User: A methionine sits among lysines, arginines and tyrosines on a mostly helical face of a DUF5618 domain-containing protein from Candidatus Nephrothrix sp. EaCA. What suits a 69-residue minibinder there?

Target: MDIKTITDNYLEAVRYMENAKDMLKNKARKVNGVYQDKKYVRMACAIAYLAALLATETYLACKGKPIPNRKDRRNNIDDYKRELAKADRKMLSHLHGVWNYLHCDGYYRGLAVAKGIQTGMECAECLINAIRPAGEEALVTKI

Starting binder: SFAEDIKKLLDALEKNDPIAFLIAFMQAFEQGNKKELKKFVEEKKKQGPDDEFEFIFELMMDILEEDEQ

Here is the predicted structure of the unmutated complex.
Amino acid sequence: MDIKTITDNYLEAVRYMENAKDMLKNKARKVNGVYQDKKYVRMACAIAYLAALLATETYLACKGKPIPNRKDRRNNIDDYKRELAKADRKMLSHLHGVWNYLHCDGYYRGLAVAKGIQTGMECAECLINAIRPAGEEALVTKI
Amino acid sequence: SFAEDIKKLLDALEKNDPIAFLIAFMQAFEQGNKKELKKFVEEKKKQGPDDEFEFIFELMMDILEEDEQ
């Protein structure tokens, strides 16, 4: 994968994360560590989850282990986990966090505890920062 | 305007960009054209979207239906 594609994917993942953070900050209305508007929590977590998947795909392609293109079915989280397990177990740990905190808790269940969402966002940012090109600023995890 | 919101949604579908689609949905949802937005999403969902869009369509329908209640 060439550097332009890596840079484009990194910047796209950053754009997704900034939109998710903006939504949590400006729309979800946090009171005493709990977001009050569940729909914005769900939307932000969905966006951040997809950003993390894009970063994971890019990371694996950079390692020569691209996720297989499946013509007959959707790629699912198990495909990402399986390939990361071969390539980098630290990054796999971050993907587990993304799955549990952003996809299961945040998106699917609408669990609005900010500490849990922040843990998932930090995991996503670890994955995204792993593809950061030289000269780009790292993502900040505060939400 | 709603017309501009629909144009953004159609452009995201044409480009196969589910994140741009969700962002445009959020903008349209916040502007209050929710019944028209629901009809649009229902129509596009019936057309059999790609996997990534299916995930996003499910979220959008859930949000639109919860808001009606």

Advisor: The binder meets that methionine, M43, with helices 2 and 4. All structures and outcomes here are computed, and none is confirmed by experiment. Each step mutates the baseline, the best binder so far.

User: What does M to D at position 26 do?

Advisor: M26, on helix 2, rests against target Y40 and M43. The mutant ranks far higher and becomes the baseline. D26 forms salt bridges with target K27 and K39 and a hydrogen bond to Y40, so a negative charge probably suits this lysine pair.

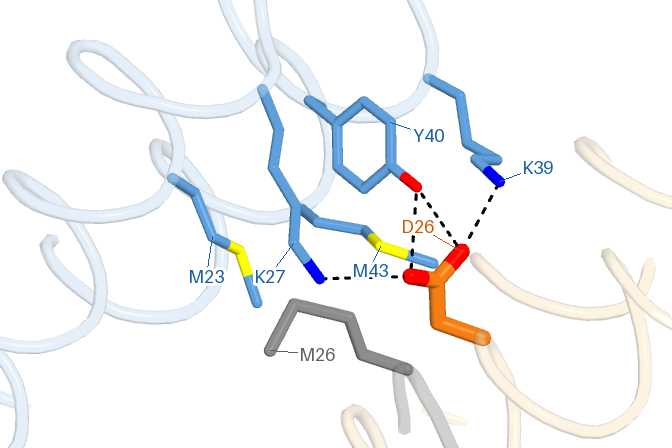
M to D at position 26, with the old side chain gray, the new one orange, and target residues including K27, K39 and Y40 blue. These views use one predicted model apiece and draw its polar contacts as dashes; the description keeps to bonds found in a majority of the models.

User: And E to D at position 30?

Advisor: E30, a turn further along, now pairs with target K39. This step ranks lower. D30 keeps the salt bridge, so the contacts don't explain the drop.

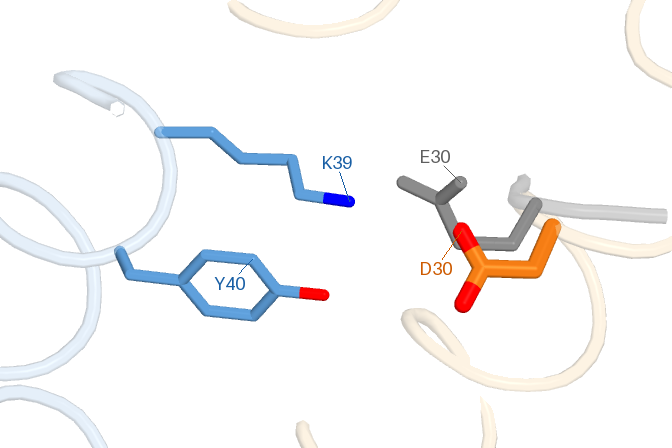
E to D at position 30, beside target K39 and Y40.

User: What about L to V at position 59?

Advisor: L59, on helix 4, touches target R42, M43 and Y107. Valine gives a better predicted binder and is kept. V59 retains only Y107, while binder D26 gains target M43 and binder D62 hydrogen-bonds to Y107. The smaller side chain may let its neighbours settle closer.

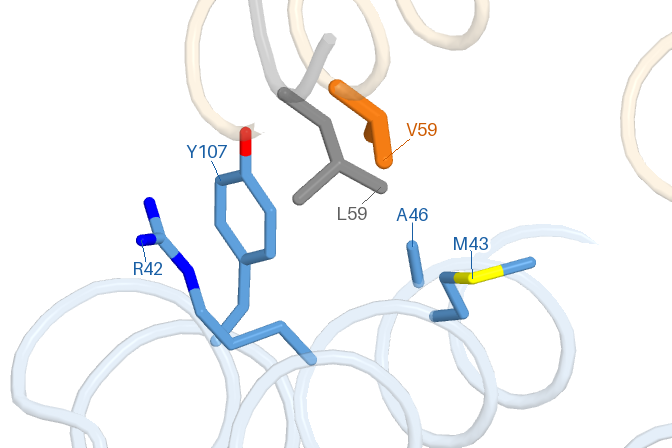
L to V at position 59, near target R42, M43 and Y107.

User: Suppose D to K at position 26, F to L at 29 and E to W at 58 come together?

Advisor: D26 bridges the target lysines, F29 leans on target K39, and E58 grazes target R74, Y107 and Y108. The combination ranks far lower, with no reliable placement on the target. Repulsion of the new lysine is plausible, but no mutation is isolated.

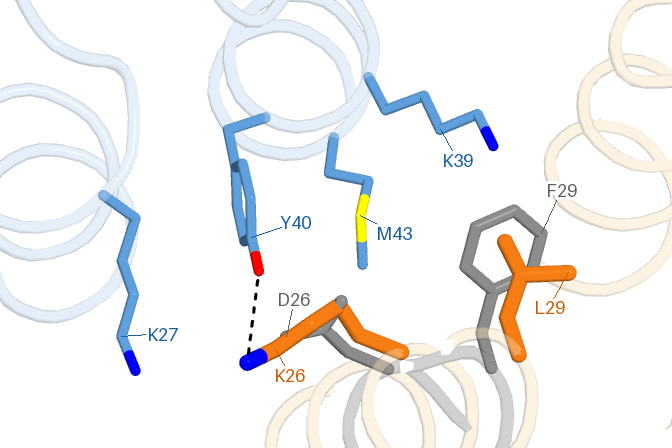
D to K at position 26 and F to L at 29, by target K27 and K39.

User: How does P to Q at position 18 fare?

Advisor: P18, on helix 2, only brushes target Y16. The ranking is about level, so proline stays. Q18 hydrogen-bonds to Y16, perhaps merely replacing a bond to water.

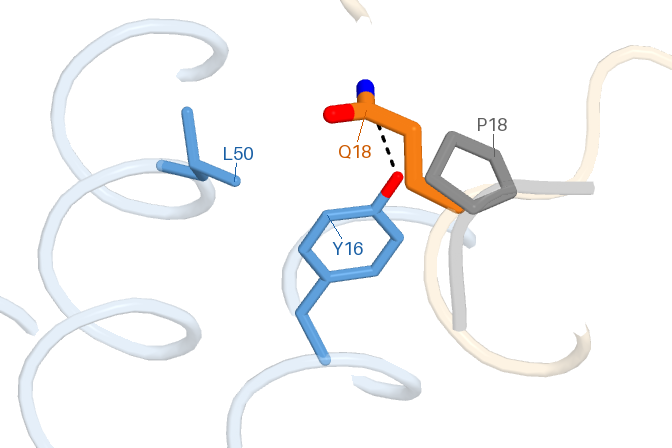
P to Q at position 18, with target Y16 and L50.

User: And I to Q at position 63?

Advisor: I63, on helix 4, lies against target K39 and M43. The result is a far poorer predicted binder. Q63 keeps K39 but loses M43, suggesting that the methionine needs a nonpolar partner here.

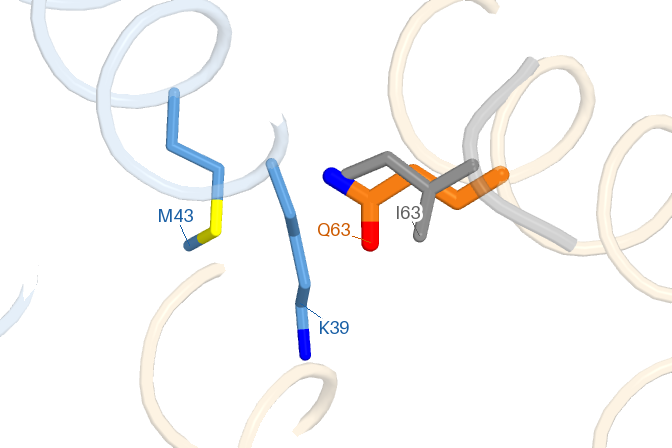
I to Q at position 63, beside target K39 and M43.

User: What of I to R at position 19, E to K at 30 and F to Y at 55?

Advisor: I19 contacts target R15, Y16, N19 and I47, E30 pairs with target K39, and F55 nestles among target A46, L50, H103 and Y107. This step ranks far lower, and its docking is uncertain. Positive charges near a basic surface or a buried hydroxyl could each contribute.

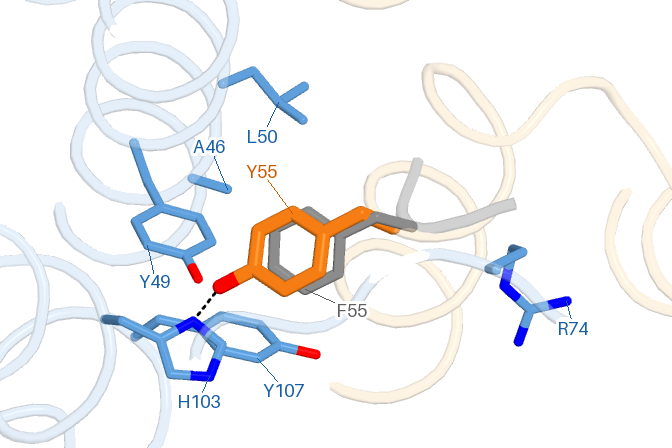
F to Y at position 55, among target A46, L50, H103 and Y107.

User: What happens with D to P at position 62?

Advisor: D62 makes a salt bridge to target R42 and a hydrogen bond to target Y107. Proline ranks lower. It touches R42 but makes neither bond, and may also strain helix 4.

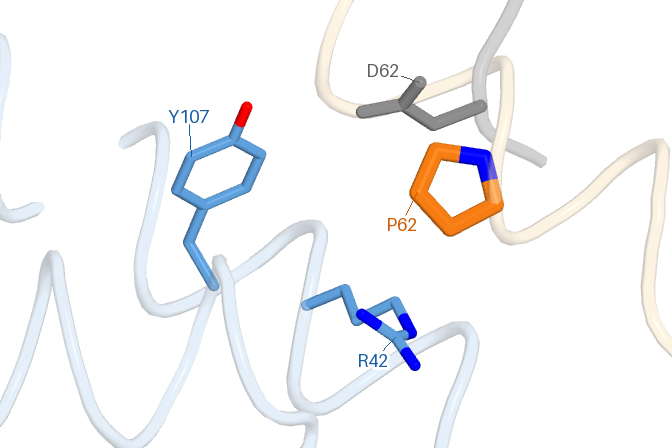
D to P at position 62, near target R42 and Y107.

User: How about L to W at position 22, E to Y at 30 and F to V at 55?

Advisor: L22 covers target M43 and I47, E30 pairs with target K39, and F55 sits by target L50 and Y107. The variant is a far poorer predicted binder, without a trustworthy pose. Lost charge, crowding or an underfilled pocket might be responsible, but they can't be separated.

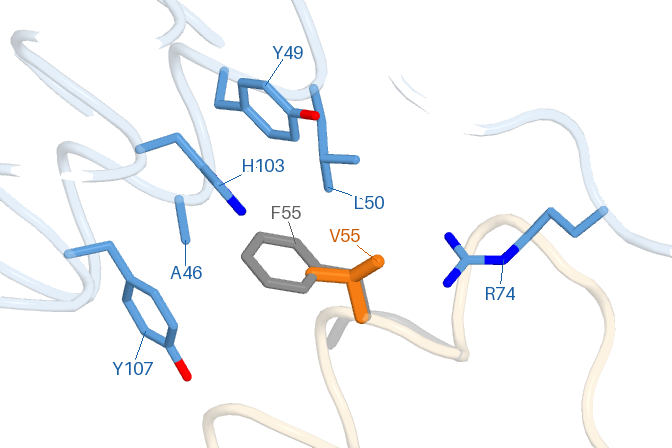
F to V at position 55, laid onto the baseline's pose near target L50, H103 and Y107.

User: And D to W at position 26?

Advisor: D26 engages target K27, K39, Y40 and M43. Tryptophan ranks far lower. No dependable complex emerges, plausibly because a bulky neutral ring cannot pair with the lysines.

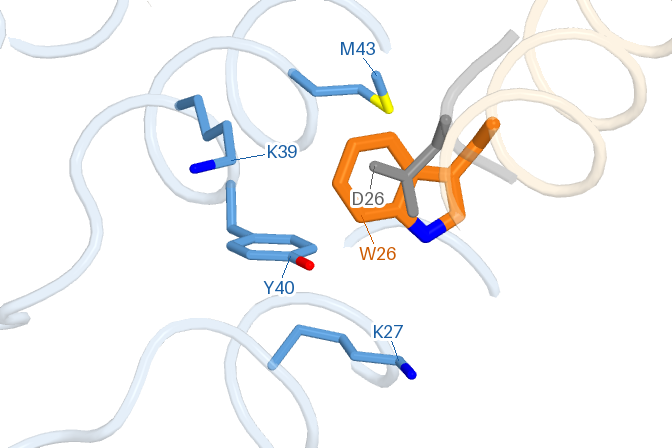
D to W at position 26, by target K27, K39 and Y40.

User: What about D to V at position 26?

Advisor: The same aspartate is replaced, with its two salt bridges and hydrogen bond. The mutant is a far poorer predicted binder. V26 touches only target M23, and binder E30 loses its bridge to target K39, so bulk alone seems not to be the issue.

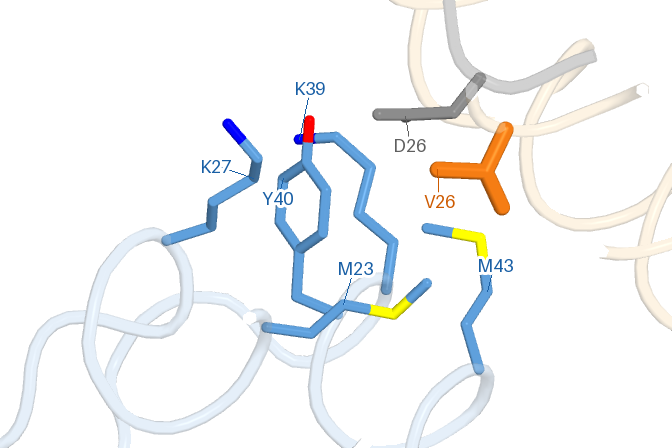
D to V at position 26, with target M23, K27 and K39.

User: And D to A at position 26?

Advisor: This removes the carboxylate that meets target K27, K39 and Y40. It ranks far lower, and A26 keeps just target M43. Large, medium and small neutral residues all fall short, which points to the charge and its polar bonds.

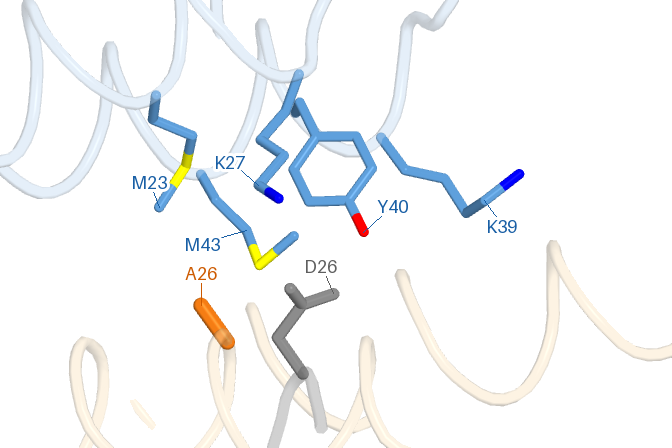
D to A at position 26, near target K27, K39 and M43.

User: What does E to G at position 30 do?

Advisor: E30 bridges to target K39. Glycine makes a far poorer predicted binder. It has no lasting target contact and may loosen helix 2. Aspartate costs less here, consistent with the charge mattering.

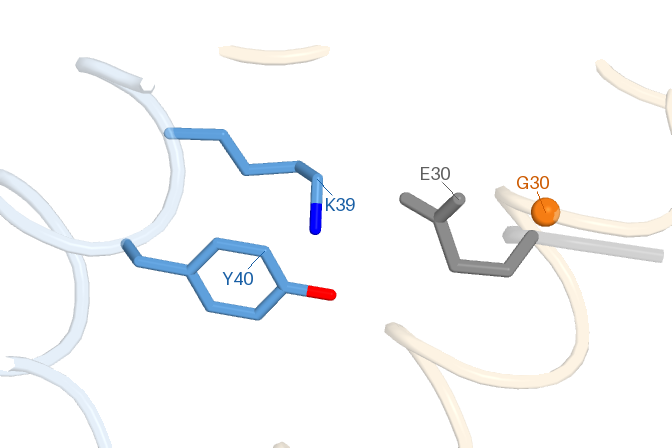
E to G at position 30, beside target K39 and Y40.

User: What about I to F at position 19, V to A at 59 and E to Q at 66?

Advisor: I19 lies across target R15, Y16, N19 and I47, V59 touches target Y107, and E66 pairs with target R42. Together the mutations rank far lower, leaving the binding arrangement unresolved. Crowding, thinner packing and lost charge are all possible causes.

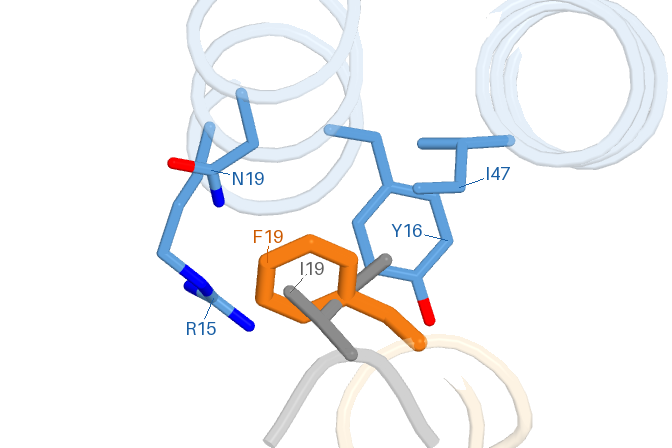
I to F at position 19, among target R15, Y16, N19 and I47.

User: And I to L at position 19, L to F at 22 and K to R at 45?

Advisor: I19 occupies that same patch, L22 meets target M43 and I47, and K45, on helix 3, has no stable target partner. This step ranks higher, and all three mutations join the baseline. L19 keeps the same partners, F22 adds target A46, and R45 stays unengaged. Fuller nonpolar packing is a likely reason, though no single mutation can be credited.

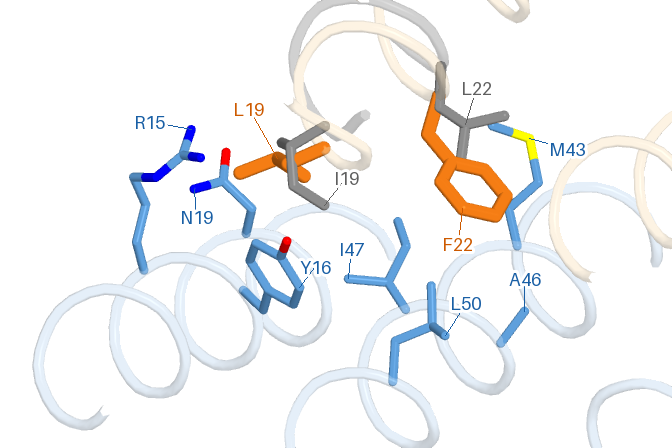
I to L at position 19 and L to F at 22, with target Y16, M43, A46 and I47.

User: How does P to Q at position 18 fare on this baseline?

Advisor: P18 now rests on target Y16. The ranking is essentially unchanged, and proline remains. Q18 only skims target Y16 and L50, so this position seems to tolerate either residue.

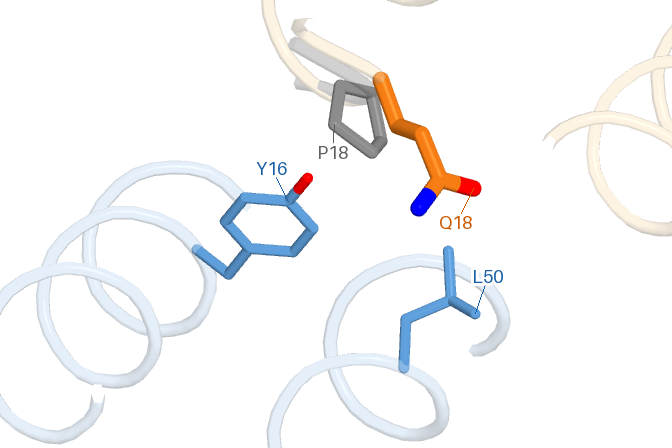
P to Q at position 18, beside target Y16 and L50.

User: And D to N at position 17?

Advisor: D17, in a binder loop, forms a salt bridge with target R15. Asparagine gives a poorer predicted binder. N17 loses the bridge and just grazes target E12. The two side chains are similar in shape, so charge probably makes the difference.

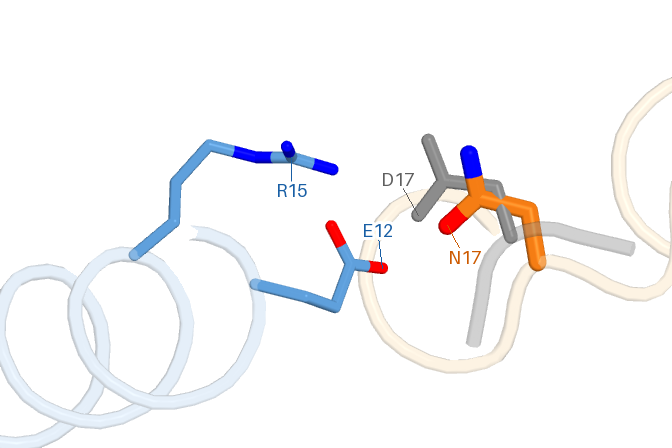
D to N at position 17, near target E12 and R15.

User: Which design comes out best, and what does this target want?

Advisor: The best carries M to D at position 26, L to V at 59, I to L at 19, L to F at 22 and K to R at 45. It ranks far higher than the start, with a confidently predicted interface.

Final binder: SFAEDIKKLLDALEKNDPLAFFIAFDQAFEQGNKKELKKFVEEKRKQGPDDEFEFIFEVMMDILEEDEQ

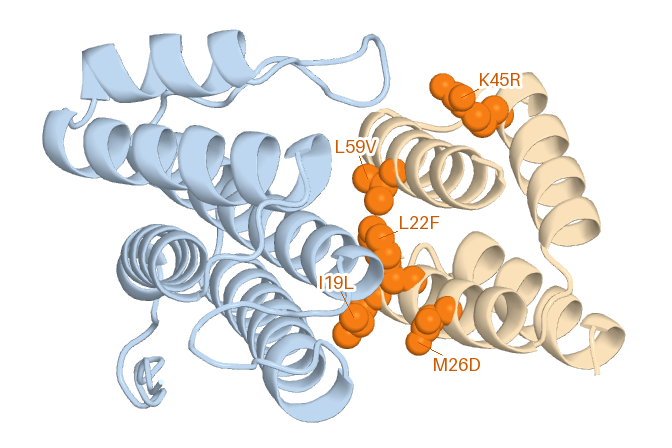
The whole final complex, with the target pale blue, the binder pale orange and side chains that differ from the start as orange spheres.

The predictions favor a nonpolar centre ringed by acids. On the binder, aspartate at 26 has the clearest support, pairing with target K27 and K39. Glutamate at 30 also meets K39, aspartate at 17 meets target R15, and aspartate at 62 hydrogen-bonds to target Y107.

In the centre, they favor nonpolar isoleucine at 63 against target M43, and compact valine over leucine at 59. Binder L19, F22 and F55 cover the target surface around I47, A46 and L50, though their individual contributions are untested.

The changes to avoid are neutralizing the acids at 17, 26 or 30, shortening the one at 30, making 63 polar, or putting glycine at 30 or proline at 62 in the contacting helices.